# Fitting a minibinder to a LAGLIDADG homing endonuclease

A surface rich in arginine, lysine and small polar side chains poses an awkward chemical problem. Water already solvates these groups well, so a binder must compensate for the hydrogen bonds it displaces. Such a site, spread over the strands, loops and helices of a bacterial homing endonuclease LAGLIDADG domain-containing protein, was the target of a 64-residue minibinder.

Target sequence: MNTPPSIGWYLSGFSDGEGSFNVSLRQRPDHKLQWQVVLTFNVAQRDVTNLLLLQEHLQCGRLQRRSDGVHYFVVTNYVEIVEKVFPFFERFPFQSESKTKNFALFKQIAAIVYSGEHLARKGFMRIIELREKLNEGRGRKRKYEKQDVVEDFERILRNQTSDKQKLSA

Starting binder: MSESRELIFEYDGKIYIIDLEGFIDSSYPDPLSPEALKQSAKDFLEDVLNPDIPTSDITLLALQ

Predicted structure:
Amino acid sequence: MNTPPSIGWYLSGFSDGEGSFNVSLRQRPDHKLQWQVVLTFNVAQRDVTNLLLLQEHLQCGRLQRRSDGVHYFVVTNYVEIVEKVFPFFERFPFQSESKTKNFALFKQIAAIVYSGEHLARKGFMRIIELREKLNEGRGRKRKYEKQDVVEDFERILRNQTSDKQKLSA
Amino acid sequence: MSESRELIFEYDGKIYIIDLEGFIDSSYPDPLSPEALKQSAKDFLEDVLNPDIPTSDITLLALQ
């Protein structure tokens, strides 16, 4: 990506103030793994100008709109998050302490998901712990309690481990 | 070549117009069925608002 430094720092400052890194845990009964880890970078604005500039320089993300004039810039694809969003904000780092901390936590979660380690007990438990830190002070309502997600994931893993040991034996 | 399709739906008194391309769930036999489209709308809303949105609160308006 060939972004002029002035534009890069401008978008970093804008995203520092207005951007959001979110990790959702979704239960989808029709998936083999009952829990899906959903990673999102998003920015909401009435003025679309900076959202279009983000899209241009990240070379990813989609613009969505609400009829009352709010626009959303959204990136949800794991590969685009890791290969486009992360290098951009690593080249033009956030300056606030809070966004810097949240970005670091988000990157750790994304690395676990990208590598597939989230499909094992240790990796999934690490995501739960990191997500709790990412959500501190955000005020967002969680759909599932941490303990319930952990217990359900451990049940799934016991079934997968038993199947694997059976096939090996 | 076809342009990307827009899904138009209502939630909580607001009308949303979203590019469906990024929210198609191919696990559905017909990802353009009403059931699949409500899931697509739910996924978007949960990405940008909050994660606890029942599909019964979503009203599909159009697909264009």
């Amino acid at each position: 990506m060939n972004t002029p430094p002035s534009i890069g720092w401008y978008l970093s400052g804008f995203s520092d103030g207005e951007g959001s890194f979110n990790v959702s845990l979704r239960q989808r009964p029709d998936h083999k793994l009952q829990w899906q880890v959903v990673l999102t970078f998003n920015v909401a604005q009435r003025d679309v100008t900076n959202l279009l500039l983000l899209q241009e320089h990240l070379q990813c993300g989609r613009l969505q709109r609400r009829s009352d004039g709010v626009h959303y810039f959204v990136v949800t694809n794991y590969v685009e998050i890791v290969e486009k969003v992360f290098p951009f904000f690593e080249r033009f780092p956030f300056q606030s302490e809070s966004k810097t901390k949240n970005f670091a936590l988000f990157k750790q979660i994304a690395a676990i998901v990208y590598s597939g380690e989230h499909l094992a007990r240790k990796g999934f438990m690490r995501i739960i712990e990191l997500r709790e830190k990412l959500n501190e002070g955000r005020g967002r309502k969680r759909k599932y309690e941490k303990q319930d997600v952990v217990e359900d994931f451990e049940r799934i893993l016991r079934n997968q481990t038993s199947d694997k040991q059976k096939l090996s034996a | 070549m076809s342009e990307s399709r827009e899904l138009i739906f209502e939630y909580d008194g607001k009308i949303y117009i979203i590019d469906l391309e990024g929210f198609i769930d191919s696990s559905y036999p017909d990802p353009l069925s009403p059931e699949a489209l409500k899931q697509s709308a739910k996924d978007f809303l949960e990405d940008v608002l909050n994660p606890d949105i029942p599909t019964s609160d979503i009203t599909l308006l159009a697909l264009q």

All structures and binding outcomes here were computed, and none was tested experimentally. Each variant was made from the best design so far, the incumbent, and compared with it. Substitutions always refer to the binder.

## 1. Gln39 to Tyr and Phe44 to Ser

The short version for Gln39 to Tyr with Phe44 to Ser: worse predicted binding. Both positions lay in the binder's helix. Phe44 had rested against target Gln64 and Tyr72, whereas serine only grazed Gln64, and binder Asp19 lost its backbone hydrogen bond to that residue. Tyr39 reached target Pro29, but this probably could not replace the surface the phenyl ring had covered. The starting design remained the incumbent.

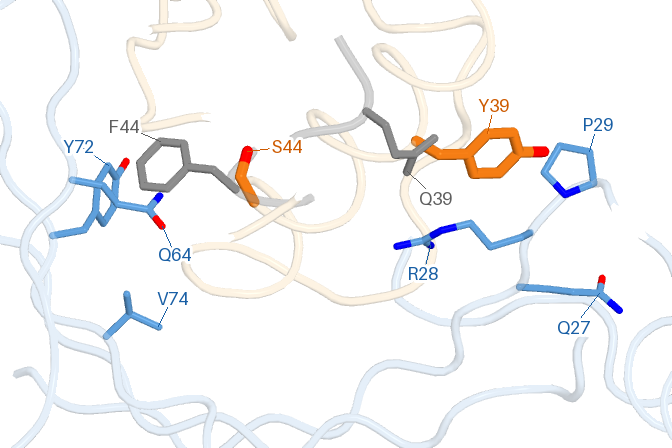
Phe44 to Ser and Gln39 to Tyr, with old side chains gray, new ones orange, and target residues including Pro29, Gln64 and Tyr72 blue. These views use one predicted model apiece and draw its polar contacts as dashes; the description keeps to bonds found in a majority of the models.

## 2. Asp19 to Glu and Phe44 to Asn

The variant with Asp19 to Glu and Phe44 to Asn was predicted to engage the target far less strongly than the incumbent did. It could not be placed reliably, so its contacts were unknown. A small polar amide seems a poor replacement for a ring lying against target Gln64 and Tyr72, although lengthening Asp19, on the binder's second strand, may also have hurt.

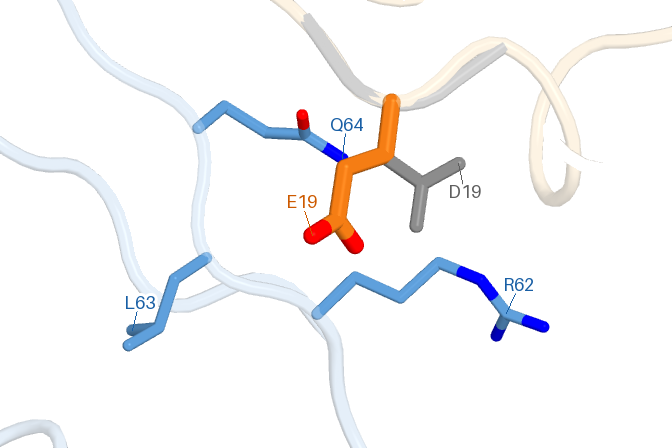
Asp19 to Glu, laid onto the earlier pose beside target Arg62, Leu63 and Gln64.

## 3. Ile17 to Val and Glu46 to Phe

Following Ile17 to Val and Glu46 to Phe, the binder was expected to hold about as tightly as the incumbent. Valine lost contact with target Ser67 but kept the strand's main-chain hydrogen bond with target Arg65, a bond that needs no particular side chain. In the helix, Phe46 gained contact with target Ser24 and Lys143. Gains and losses may have cancelled, and neither substitution was kept.

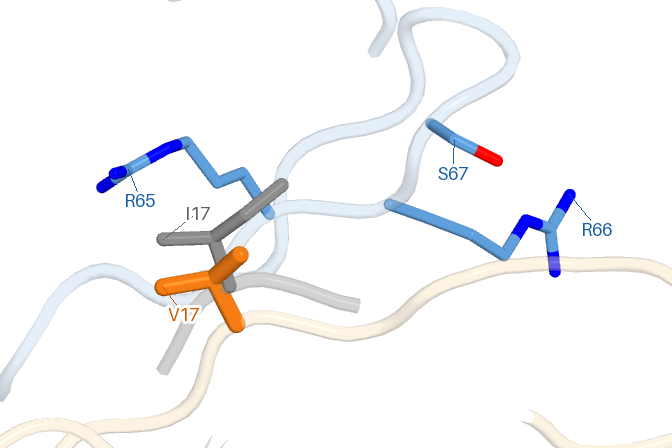
Ile17 to Val beside target Arg65, Arg66 and Ser67.

## 4. Phe44 to Leu and Leu49 to Lys

Consider Phe44 to Leu with Leu49 to Lys: predicted affinity fell far below the incumbent's. No dependable bound arrangement emerged. Leucine is hydrophobic but lacks phenylalanine's broad, flat face, while lysine added positive charge at a helix position that had brushed target Tyr72 and Arg140. Either could have been responsible.

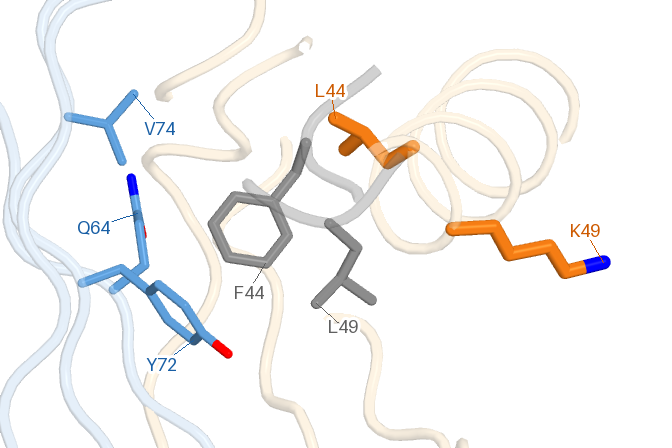
Phe44 to Leu and Leu49 to Lys, laid onto the earlier pose near target Gln64, Tyr72 and Val74.

## 5. Asp25 to Pro

Computed against the incumbent, Asp25 to Pro came out about flat for binding. This loop aspartate had formed a salt bridge with target Arg28. Proline made no lasting contact, although binder Ser27 now met target Asp30. The bridge may have been worth little, as is common when water competes for both charges. The incumbent stayed.

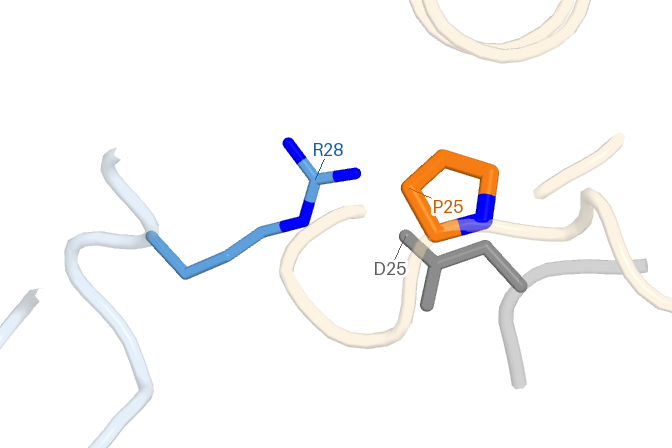
Asp25 to Pro near target Arg28.

## 6. Lys14 to Asp and Asp43 to Tyr

Lys14 to Asp with Asp43 to Tyr made the binder, by prediction, neither tighter nor looser. On the second strand, Asp14 still touched target Arg66 but lay near the like charge of target Asp68. In the helix, Tyr43 exchanged salt bridges with target Arg26 and Arg28 for packing against Arg26. Aromatic rings associate well with arginine, which may have offset the loss. Neither substitution went forward.

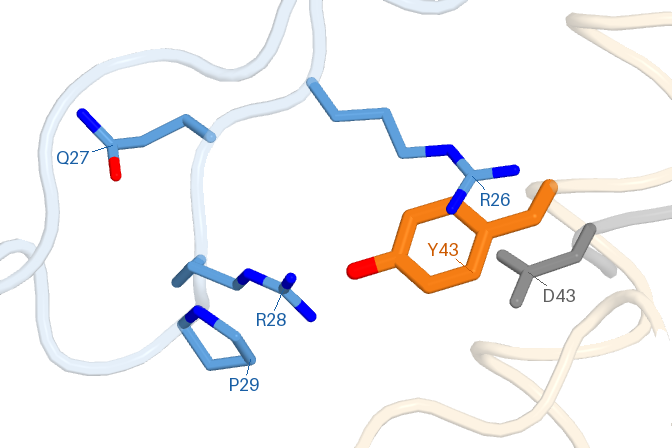
Asp43 to Tyr with target Arg26, Gln27, Arg28 and Pro29.

## 7. Val48 to Tyr

For Val48 to Tyr, the prediction in brief was far worse binding. The helix valine had nestled against target Asn42 and Tyr72, and with tyrosine there the complex could not be modeled with confidence. Because this substitution came alone, the loss belonged to position 48. Most plausibly, the large ring did not fit a space suited to valine.

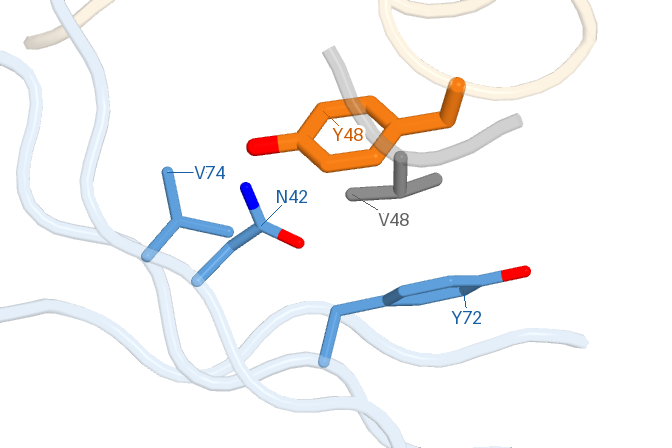
Val48 to Tyr, laid onto the earlier pose near target Asn42, Tyr72 and Val74.

## 8. Glu6 to Trp and Asp19 to His

With Glu6 to Trp and Asp19 to His, the modeled binder engaged the target less strongly than the incumbent did. Glu6, on the first strand, had formed a salt bridge with target Arg65, whereas tryptophan found no stable partner. His19 preserved the backbone hydrogen bond to target Gln64 and also leaned against it. The lost bridge, or the removal of two acids near a basic surface, could explain the decline.

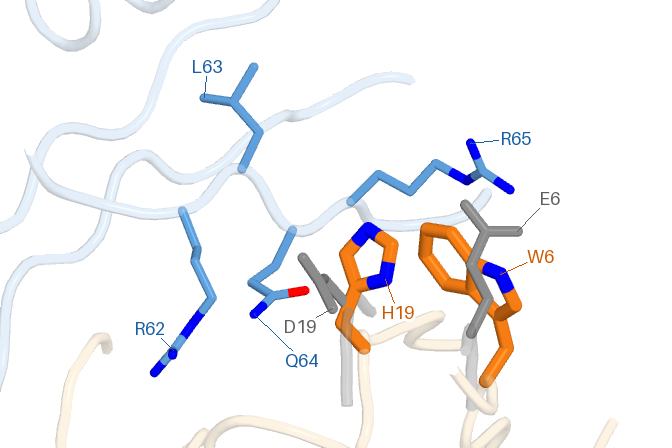
Glu6 to Trp and Asp19 to His along target Arg62 through Arg65.

## 9. Asp47 to Glu

After Asp47 to Glu, the binder was predicted to bind about as tightly as before. The longer helix side chain kept the salt bridge with target Arg26 and the contact with target Thr40, and the residue gained hydrogen bonds to target Asn22, Asn42 and Thr76. These may only have repaid the cost of shedding water and ordering a more flexible side chain. Aspartate was retained.

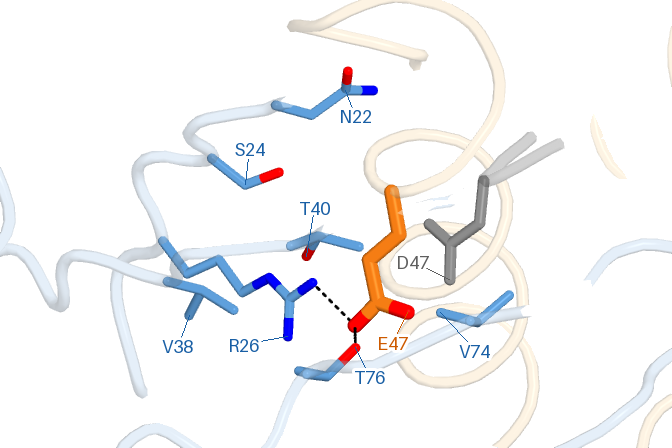
Asp47 to Glu among target residues including Asn22, Arg26, Thr40 and Thr76.

## 10. Lys14 to Glu

Take Lys14 to Glu: computed affinity was neither appreciably raised nor lowered. Glutamate kept the contact with target Arg66 and added a salt bridge to it, but also approached target Asp68. With neighbors of both signs, attraction and repulsion plausibly balanced. The incumbent was unchanged.

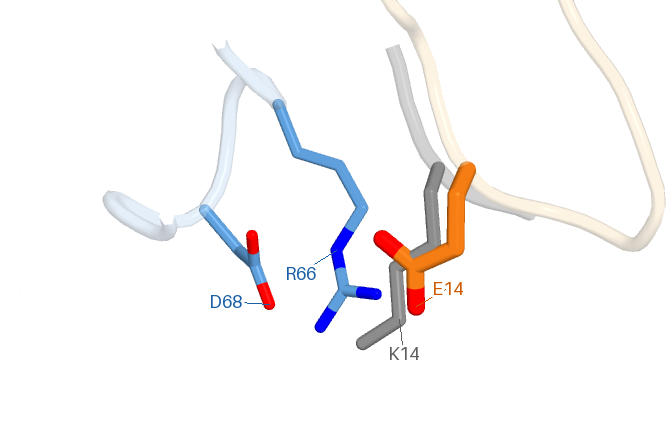
Lys14 to Glu near target Arg66 and Asp68.

## 11. Gln39 to Glu

The computed outcome of Gln39 to Glu was essentially flat for binding. Glutamine had only skimmed target Arg28, and glutamate made no persistent contact. Placing an acid near an arginine did not guarantee a salt bridge, and the substitution was dropped.

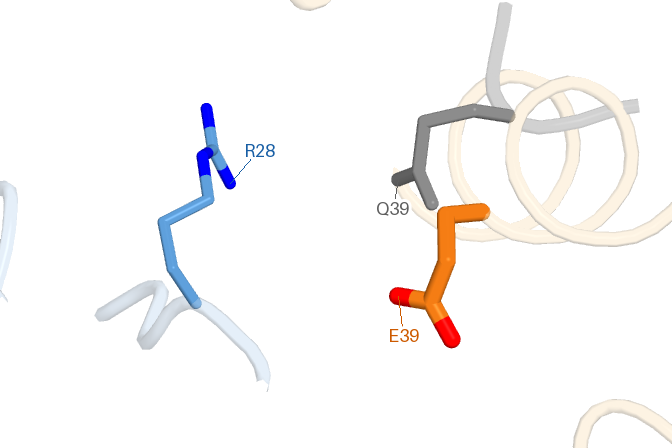
Gln39 to Glu near target Arg28.

## 12. Ile18 to Leu

Ile18 to Leu was predicted to give a tighter binder than the incumbent. Both isomers lay against target Gln64 from the second strand, but with leucine, binder Glu21 gained a backbone hydrogen bond to target Arg62. Moving the side-chain branch one carbon outward may have let the neighboring segment settle more favorably. This variant became the incumbent.

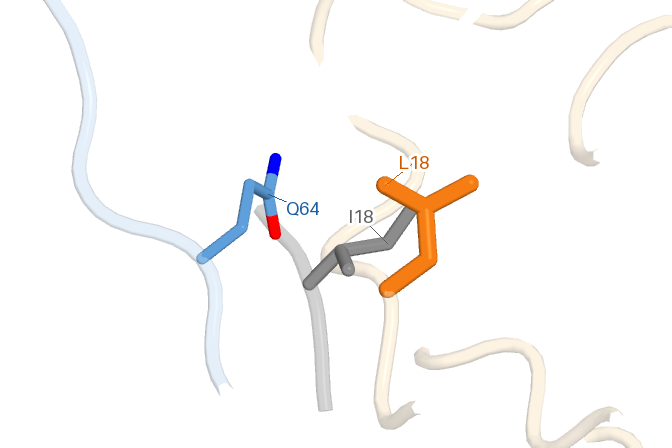
Ile18 to Leu beside target Gln64.

## 13. Leu18 to His and Gly22 to Asp

The short version for Leu18 to His with Gly22 to Asp: much worse predicted binding. The binder's placement became uncertain. Histidine put a polar ring where leucine had met target Gln64. Loop residue Gly22 had lightly touched target Arg62, and although aspartate could attract that arginine, glycine permits turns and close approaches that other residues resist. Either substitution might have disturbed the fit.

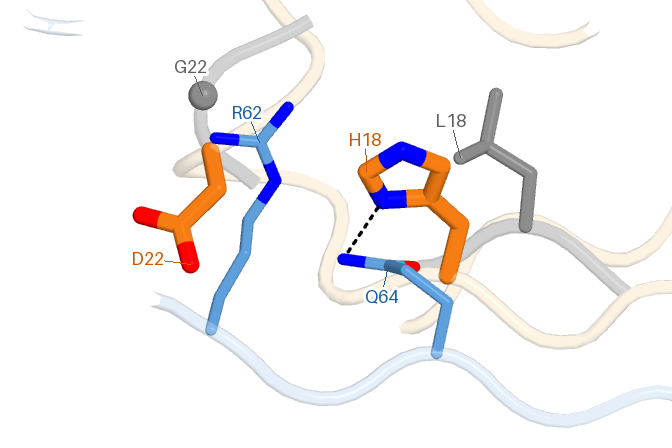
Leu18 to His and Gly22 to Asp, laid onto the earlier pose near target Arg62 and Gln64.

## 14. Pro54 to Asp

The Pro54 to Asp variant was modeled as engaging the target about as strongly as the incumbent did. Neither residue made sustained contact from this loop position. Some contacts elsewhere disappeared, including the bond from binder Glu21 to target Arg62, which cautions against crediting that bond alone for the gain with Leu18. Proline stayed.

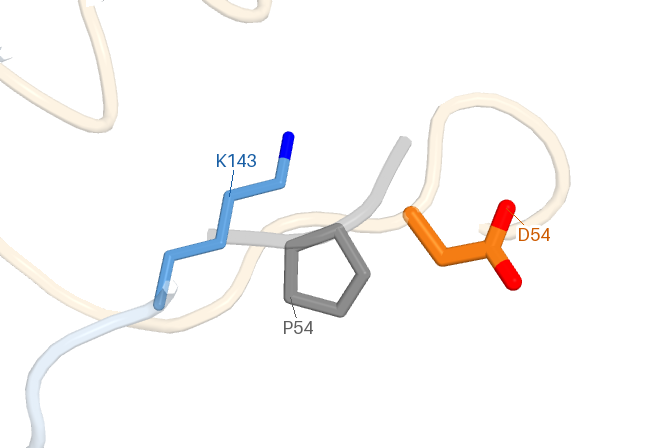
Pro54 to Asp with target Lys143.

## 15. Lys14 to Arg and Pro51 to Glu

Following Lys14 to Arg and Pro51 to Glu, the binder was expected to bind more tightly. Arg14 remained against target Arg66 despite their like charges. Loop residue Pro51 had scarcely reached target Arg131, whereas Glu51 formed a backbone hydrogen bond with target Arg140. Replacing proline frees the backbone, and an acid should suit this basic region, but neither substitution was tested alone. Binder Asp47 lost hydrogen bonds to target Thr40 and Asn42. Both substitutions joined Leu18 in the incumbent.

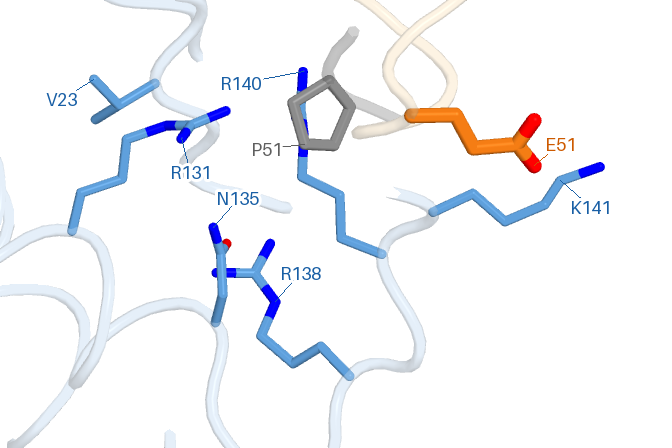
Pro51 to Glu near target Arg131, Asn135, Arg138, Arg140 and Lys141.

## 16. Ile15 to Tyr and Glu46 to Ile

Consider Ile15 to Tyr with Glu46 to Ile: predicted affinity was sharply lowered. Tyr15 kept the strand's main-chain pairing with target Ser67 but lost isoleucine's packing there, while Ile46 settled against target Ser24. Binder Asp52 gave up contact with target Arg142 and a hydrogen bond to the backbone of target Lys143, and met target Tyr144. These modest shifts did not readily explain so large a loss.

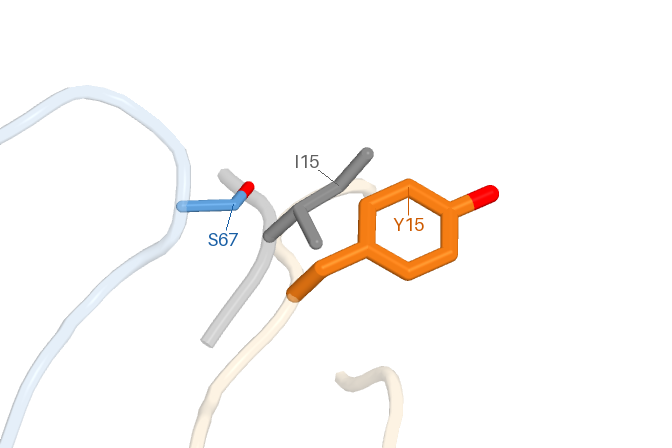
Ile15 to Tyr beside target Ser67.

## 17. Phe23 to Tyr

Computed against the incumbent, Phe23 to Tyr was positive for binding. The loop phenylalanine had just grazed target Gln64, and tyrosine extended similarly faint contact to target Arg26, Val74 and Thr76. A hydroxyl may suit these largely polar surroundings, but no firm new interaction accounted for the gain. Tyr23 was carried forward.

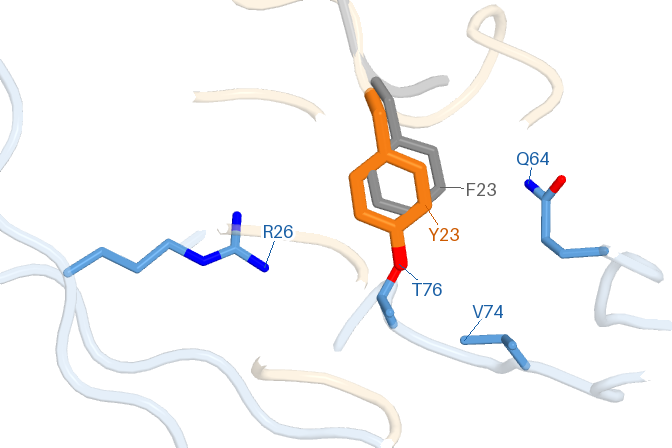
Phe23 to Tyr with target Arg26, Gln64, Val74 and Thr76.

## 18. Arg14 to Asp

Arg14 to Asp left the binder, by prediction, neither tighter nor looser. Aspartate replaced the like-charge pairing with target Arg66 by a salt bridge, but acquired a like-charge neighbor in target Asp68. This indifference to charge suggested, without proving, that Glu51 had mattered more in variant 15. Arg14 was retained.

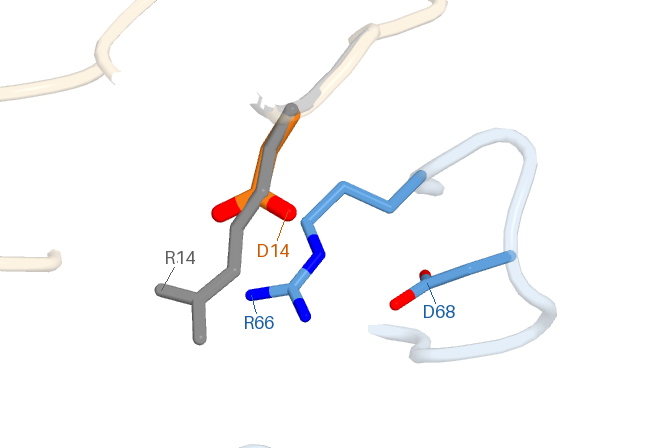
Arg14 to Asp near target Arg66 and Asp68, with the old binder laid onto the new pose.

## The final design and what the target favors

The best design was variant 17, which carried Lys14 to Arg, Ile18 to Leu, Phe23 to Tyr and Pro51 to Glu. Its predicted binding was far better than the starting design's, and its interface was modeled with confidence.

Final binder: MSESRELIFEYDGRIYILDLEGYIDSSYPDPLSPEALKQSAKDFLEDVLNEDIPTSDITLLALQ

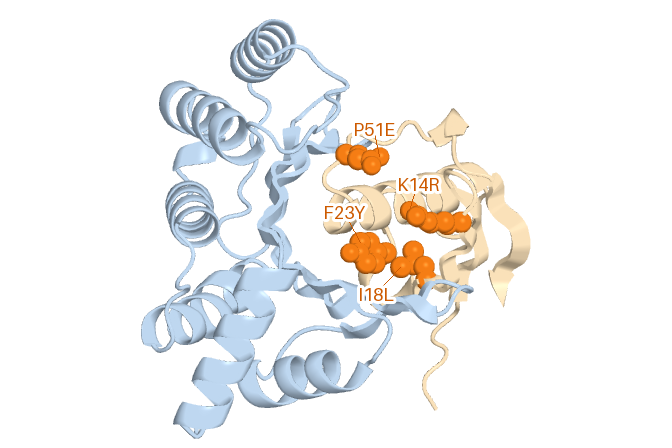
The final complex, with the target pale blue, the binder pale orange and side chains that differ from the start as orange spheres.

Three parts of the binder carried the modeled interface. On the second strand, Ile15 and Ile17 paired through the main chain with target Ser67 and Arg65, while Tyr16 lay against target Arg66 and Tyr72. In the helix, Phe44 and Val48 also met target Tyr72, and Asp43 and Asp47 bridged to target Arg26. In the following loop, Asn50 and Asp52 engaged target Arg131, Asn135 and Arg140 through Lys143, although Glu51 no longer showed a steady contact.

The predictions favor a closely fitted hydrophobic center: compact valine at binder position 48, leucine over isoleucine at 18, and probably phenylalanine at 44, whose replacements all fared worse but were never tested alone. Around it, they favor tyrosine at 23 and, less certainly, acids at 6, 19 and 51. Position 14 accepted either charge and 47 either acid, and extra salt bridges or hydrogen bonds did not by themselves ensure a gain. The predictions argue against a bulky ring at 48 and, on the weaker evidence of paired substitutions, against removing the ring at 44, introducing polar side chains at 18 and 22, or combining tyrosine at 15 with isoleucine at 46.